The binder covers a largely helical surface of heme oxygenase from Alphaproteobacteria. This surface combines the N-terminal region, a central stretch of small and hydrophobic residues flanked by arginines, and a later helix bearing a tryptophan.

Target sequence: MLRHGLRTAHDALDASVSRFDLTDIDGTIAFLRLQEAALARCPISEASTATAAAIADLTARARADLHRRGVSCLRMDTPDLSRLHPLALDYVIGGSRLGAEVLQRRWADGPAAELGIGDGYMSAPRYIEIWRDFCASAAEIPGDTALGHRICGNVSELFALFETAADRSFEETQAYV

Starting sequence of the 75-residue minibinder: MKKSVLYEIYELLMEAFKAAKGLKKEDIDEYKKKKKEYKERAKEIAKESGELDDEDVDAIFNFFFDDAIEKIKKQ

All structures and changes in binding described here are computed, and none is measured in the lab. The binder faces the target mainly with its first and third helices and nearby loops. Each design mutates the parent sequence, meaning the best binder so far, and is compared with it.

## Design 1

One would expect the Tyr10Lys, Phe17Tyr, Glu55Lys variant to bind more tightly. In helix 1, Lys10 trades hydrogen bonds with the backbone of the target's Gly95 and Gly99 for one with its His10. Tyr17 rests against the target's Trp131, Arg132 and Cys135, where phenylalanine made little contact. Lys55, in helix 3, gives up a salt bridge to the target's Arg105. The contributions cannot be separated here, and all three mutations are carried forward.

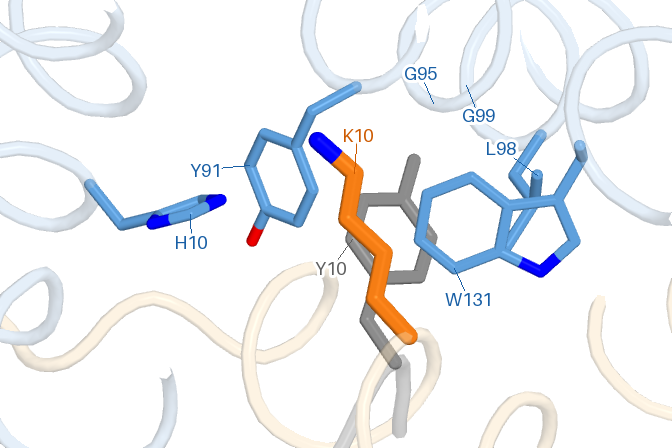
Tyr10Lys near the target's His10, Gly95 and Trp131, with the old side chain gray, the new one orange and target residues blue. Here and below, any dashes link polar atoms that lie close in one sampled model; the description keeps to bonds found in a majority of the models.

## Design 2

With Asp53Asn and Asp56Ala, predicted engagement of the target falls sharply, and no reliable binding mode emerges. Loop residue Asp53 only grazes the target's Arg105, but Asp56 in helix 3 forms salt bridges with both that arginine and Arg106. Removing acids beside this positive patch probably causes the loss.

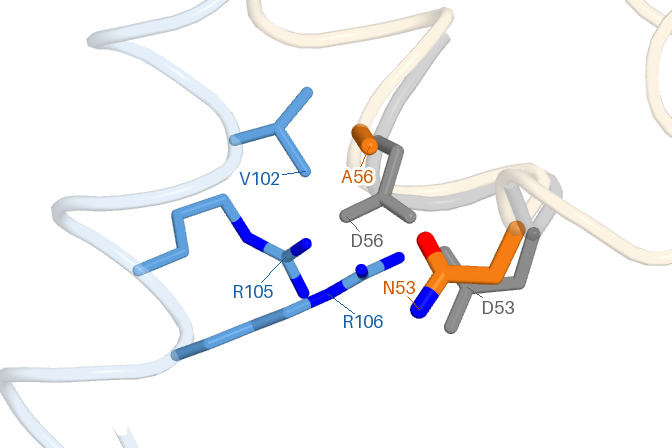
Asp56Ala and Asp53Asn, laid onto the parent's pose, beside the target's Val102, Arg105 and Arg106.

## Design 3

After Leu13Met and Asp67Ala, the modelled interface is less stable. Met13 keeps leucine's contact with the target's Leu98 and adds its Trp131. Ala67, in helix 3, loses a salt bridge to the target's Arg132 and packing against its Ile128, which may outweigh that addition.

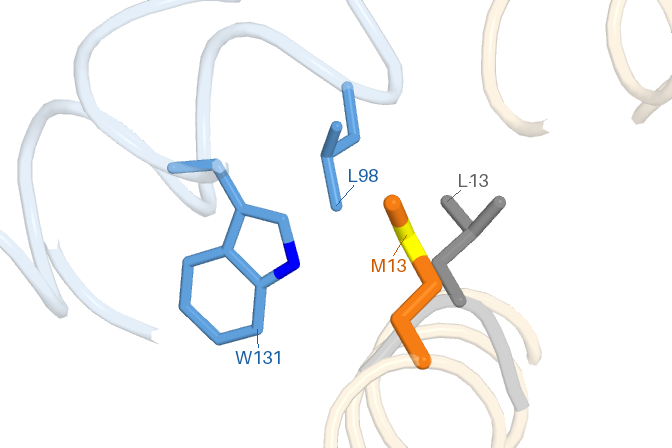
Leu13Met beside the target's Leu98 and Trp131.

## Design 4

If Met1Leu, Glu15Tyr and Glu51Tyr are made, predicted binding is compromised. In the parent, Met1 lies against the target's Asp11 and Ala12, the backbone of Glu51 hydrogen-bonds to its Arg106, and Glu15 has no lasting contact. The variant's placement is too uncertain to identify a cause.

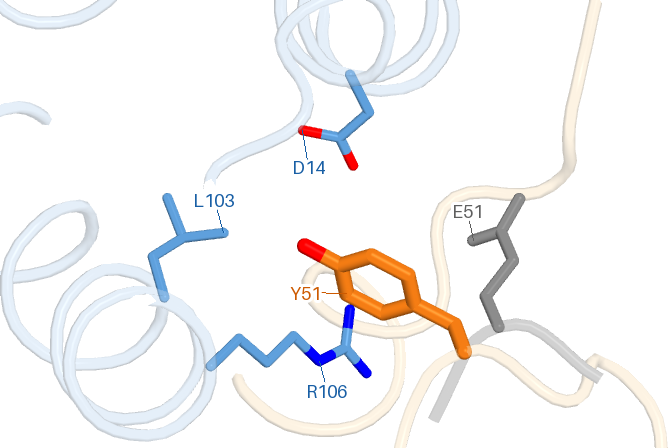
Glu51Tyr near the target's Asp14, Leu103 and Arg106.

## Design 5

Introducing Lys3Ser, Tyr17Asp and Phe63Leu leaves predicted affinity about the same. Ser3 gains hydrogen bonds to the target's His10 and Asp14. Asp17 exchanges aromatic packing for a salt bridge with the target's Arg132, while Leu63, like phenylalanine, meets its Arg126 and Ile128. Gains and losses may cancel, and the parent stays.

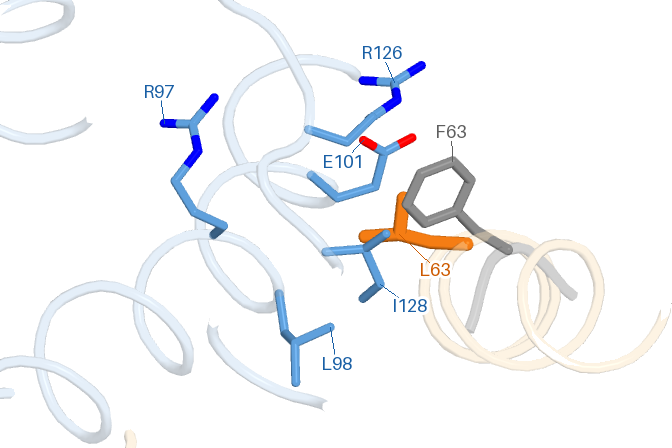
Phe63Leu near the target's Leu98, Arg126 and Ile128.

## Design 6

The Tyr7Leu, Glu15Ile variant is expected to bind far more weakly and has no dependable placement. Tyr7, in helix 1, normally packs against the target's Arg3, Leu6, Arg7 and His10 and hydrogen-bonds to the Arg3 backbone. Leucine has neither its ring nor its hydroxyl, making this the likelier cause, although Glu15, without steady target contacts, changes too.

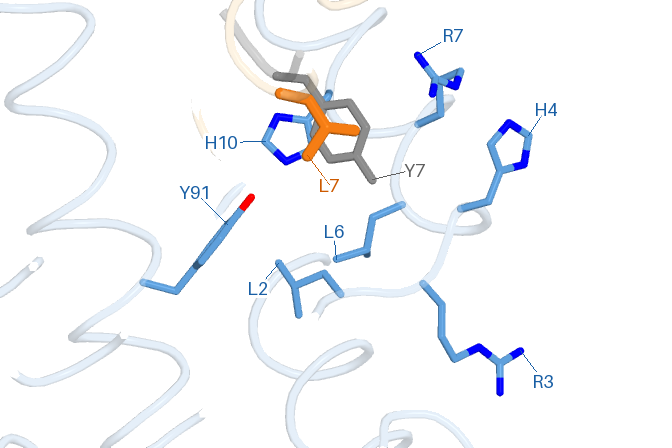
Tyr7Leu among the target's Arg3, Leu6, Arg7 and His10.

## Design 7

With Glu51Gln, Leu52Phe and Asp56Glu, predicted engagement strengthens. Gln51 keeps its backbone hydrogen bond to the target's Arg106 and removes a negative charge near its Asp14, plausibly easing repulsion. Phe52 offers the target's Val102 a larger hydrophobic surface. Glu56 retains the salt bridge to the target's Arg106 but loses the one to Arg105. All three enter the parent sequence.

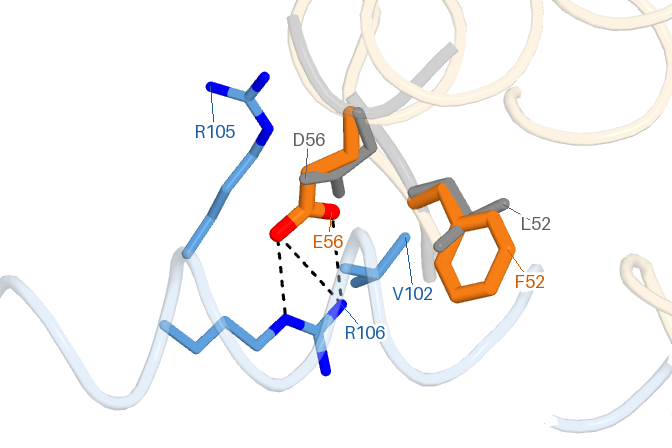
Asp56Glu and Leu52Phe beside the target's Val102, Arg105 and Arg106.

## Design 8

The interface after Leu6Met and Lys71Gln is predicted to be more stable. The binder's residue 6 shifts its packing from the target's Gly99 to Leu98. Gln71, late in helix 3, still touches the target's Arg132 but no longer sets a positive charge beside it. Either change could help, and both are kept.

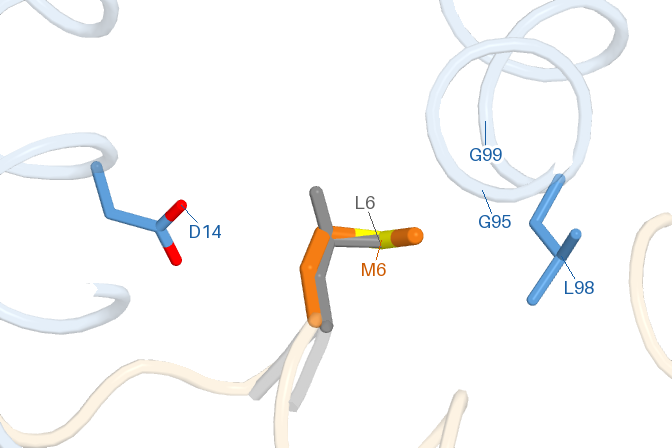
Leu6Met near the target's Gly95, Leu98 and Gly99.

## Design 9

If Phe63Leu is made alone, predicted binding improves. Leucine preserves contact with the target's Arg126 and Ile128 and adds its Glu101, so a smaller, branched side chain seems to fit better. Design 5 showed no such gain, but had other mutations and an earlier parent. Leu63 is carried forward.

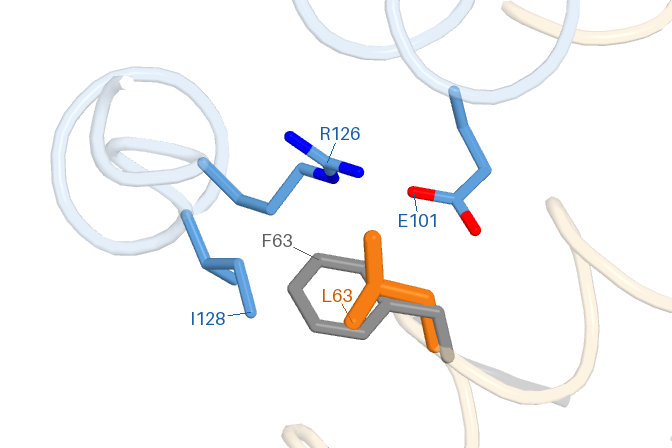
Phe63Leu beside the target's Glu101, Arg126 and Ile128.

## Design 10

Introducing Met1Phe, Ser4Lys and Gln71Val greatly lowers predicted affinity. Phe1 loses methionine's hold on the target's Asp11 and Ala12. Lys4 abandons hydrogen bonds to the target's Asp11 and Asp14 and brings positive charge near its Arg7. Val71 scarcely reaches the target's Arg132. Disruption of the binder's N-terminal contacts is a likely explanation.

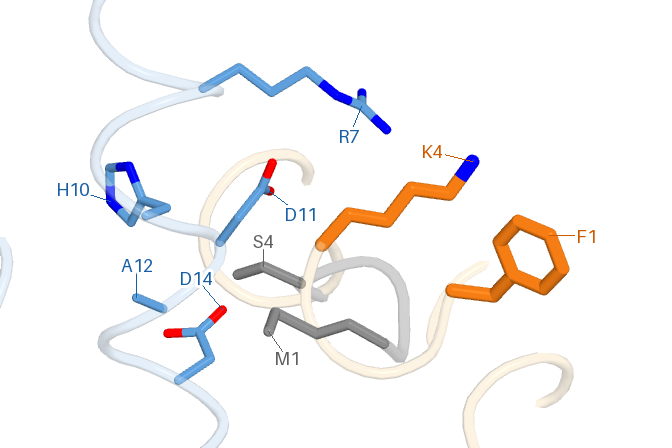
Ser4Lys and Met1Phe near the target's Arg7, Asp11, Ala12 and Asp14.

## Design 11

One would expect the reversion Lys10Tyr to weaken binding. Tyrosine adds packing against the target's Leu98 and a hydrogen bond to its Gly95 backbone, but loses the hydrogen bond to its His10. This single mutation supports lysine here, perhaps because a slender, flexible chain can reach that histidine. More contact need not mean a better design.

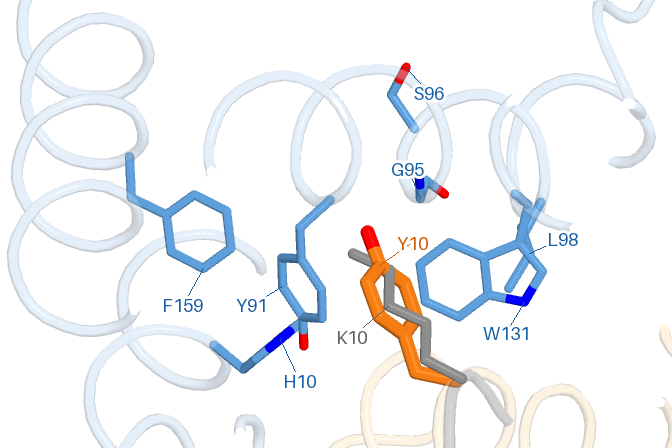
Lys10Tyr among the target's His10, Tyr91, Gly95, Leu98 and Trp131.

## Design 12

With Val5Ser, Tyr17Trp and Phe52Met, predicted engagement is essentially unchanged. Residue 5 remains peripheral, and Met52 takes over packing against the target's Val102. Trp17 keeps the target's Cys135 but moves from its Trp131 and Arg132 to Ala136 and Ala139. These look like even exchanges, and none is kept.

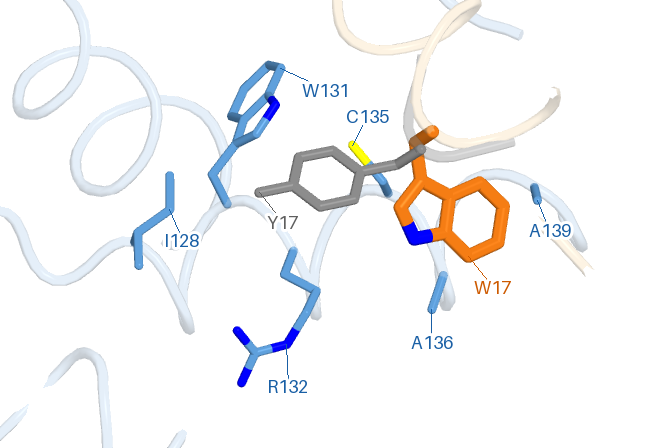
Tyr17Trp near the target's Trp131, Arg132, Cys135, Ala136 and Ala139.

## Design 13

After Glu8Thr and Ile60Val, the modelled interface is about as stable as before. Thr8 gives up a salt bridge to the target's Arg7, suggesting that this pairing is dispensable. The shorter Val60 keeps the target's Leu98 and exchanges its Val102 for Glu101. The parent stays.

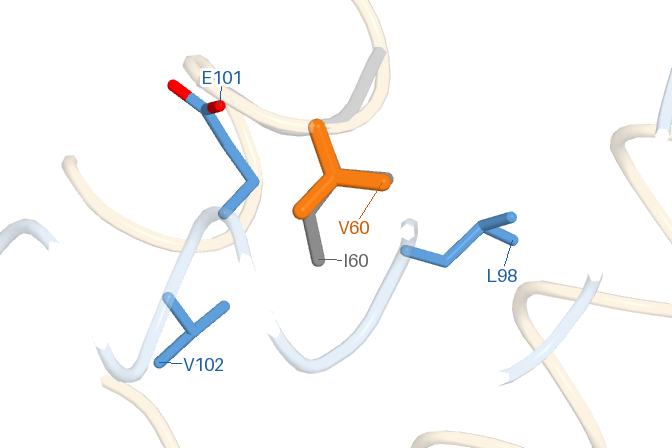
Ile60Val beside the target's Leu98, Glu101 and Val102.

## Design 14

If Lys3Pro, Lys10Tyr and Phe52Ile are made, predicted binding suffers. Pro3 removes a positive charge near the target's Arg7, and Ile52 still meets its Val102. Tyr10 again lacks the hydrogen bond to the target's His10, so it may account for the decline, in line with Design 11.

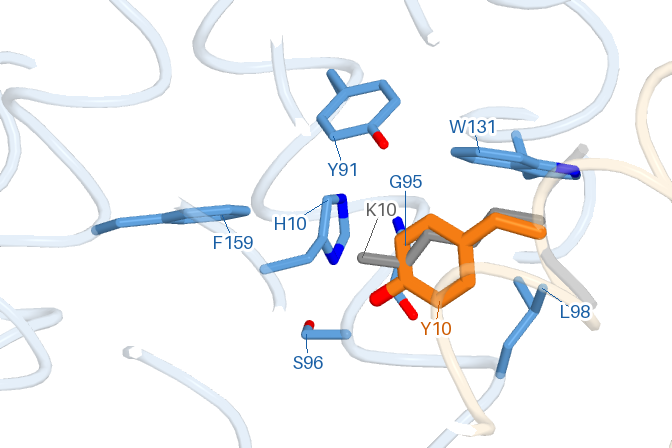
Lys10Tyr near the target's His10, Gly95, Leu98 and Trp131.

## Design 15

Introducing Lys3Trp decreases predicted affinity. In the binder's N-terminal loop, tryptophan packs against the target's Arg7, where lysine placed a like charge. That exchange looks favorable, so the contacts do not explain the result.

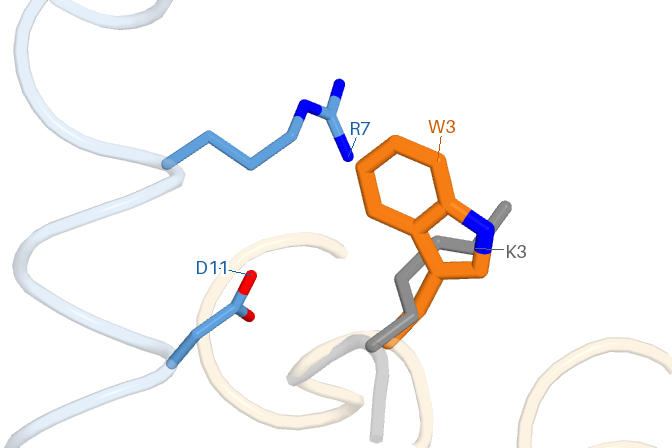
Lys3Trp beside the target's Arg7 and Asp11.

## Design 16

The Glu8Asp, Met14Phe, Ala68Gln variant is expected to bind more tightly. Asp8 keeps the salt bridge to the target's Arg7, and Gln68 only brushes its Arg132. Phe14 stays on the target's Cys135 but leaves its Trp131 and Phe134 for Ala138 and Ala139, small residues that could accommodate a flat ring. The binder's Tyr17 also shifts toward the target's Ala136. No mutation is isolated, and all three are kept.

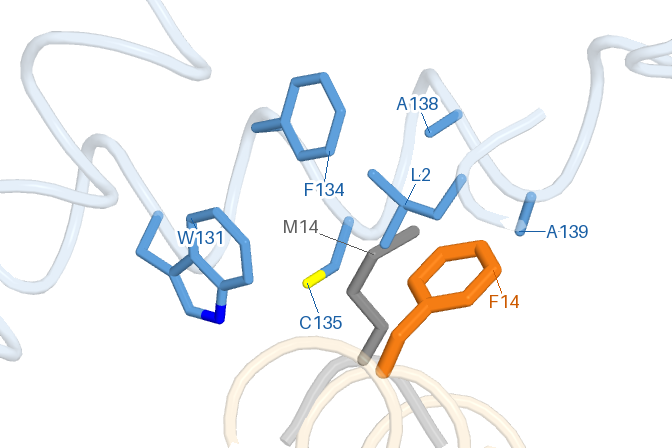
Met14Phe near the target's Trp131, Phe134, Cys135, Ala138 and Ala139.

## Design 17

With Phe52Leu, Ala59Leu and Asn62Asp, predicted engagement holds roughly steady. Leu52 loosens its contact with the target's Val102, while Leu59 in helix 3 reaches that valine as well as alanine's partners, Glu101 and Arg105. One may offset the other. Residue 62 makes no lasting contact, and the parent stays.

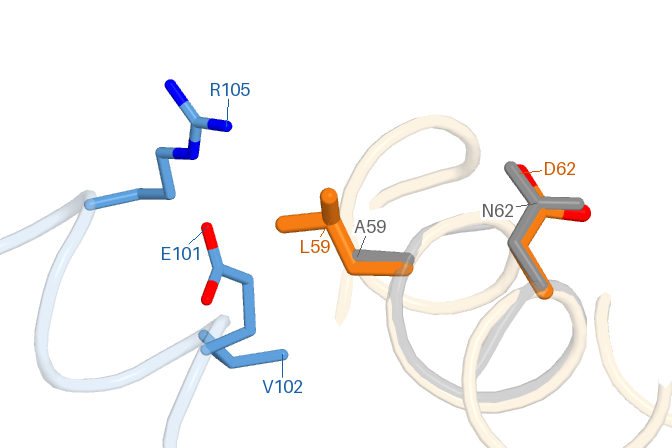
Ala59Leu and Asn62Asp, shown with the target's Glu101, Val102 and Arg105.

## Design 18

After Lys25Pro, Tyr38Leu and Ala59Leu, the modelled interface is about equally stable. Residues 25 and 38, in helix 2, make no steady target contact before or after. Leu59 again adds the target's Val102 without evident benefit, and none of these mutations is kept.

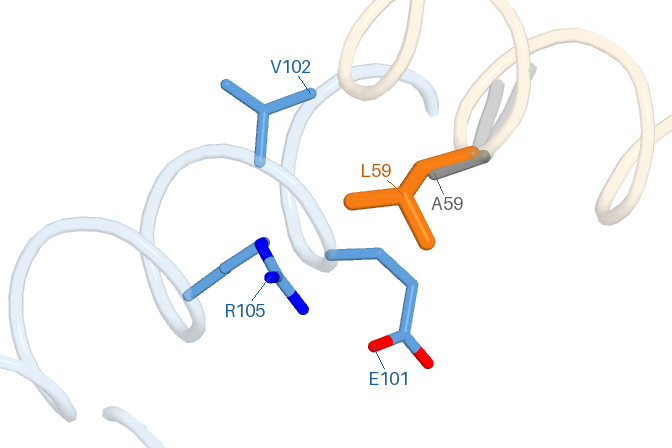
Ala59Leu beside the target's Glu101, Val102 and Arg105.

## What the predictions favor

The best binder is Design 16, predicted with a confident interface to bind far better than the starting sequence.

Final sequence: MKKSVMYDIKELLFEAYKAAKGLKKEDIDEYKKKKKEYKERAKEIAKESGQFDDKEVDAIFNLFFDDQIEQIKKQ

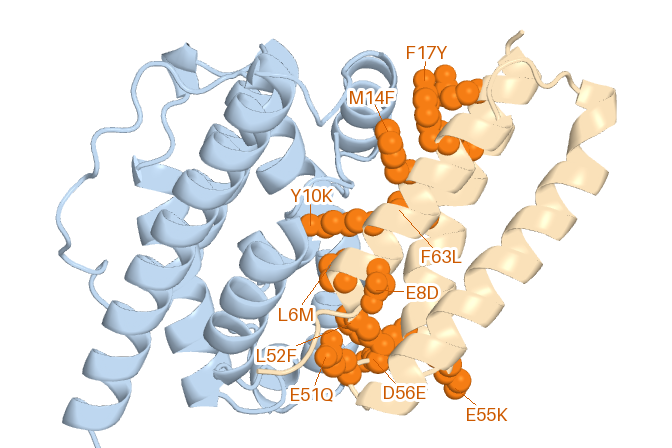
The final complex, with the target pale blue, the binder pale orange and side chains that differ from the start as orange spheres.

In the binder's first helix, the predictions favor Tyr7 against the target's N-terminal region, Lys10 hydrogen-bonded to the target's His10, and aromatic residues at 14 and 17 over its Cys135 and nearby alanines. Ahead of that helix, they favor keeping Met1 and Ser4 near the target's Asp11.

In and around the third helix, they favor acids at binder positions 56 and 67, facing the target's Arg106 and Arg132, and neutral glutamines at 51 and 71, where the starting residues met like charges. Hydrophobic residues at 52 and 60 cover the target's Val102, and leucine at 63 suits its Ile128 region. Only Lys10 and Leu63 are supported by single mutations; the rest is inferred from grouped changes and contacts.

The predictions argue against removing those two acids, replacing Tyr7 with leucine, placing lysine at position 4, or putting large rings at binder positions 3, 10 and 63.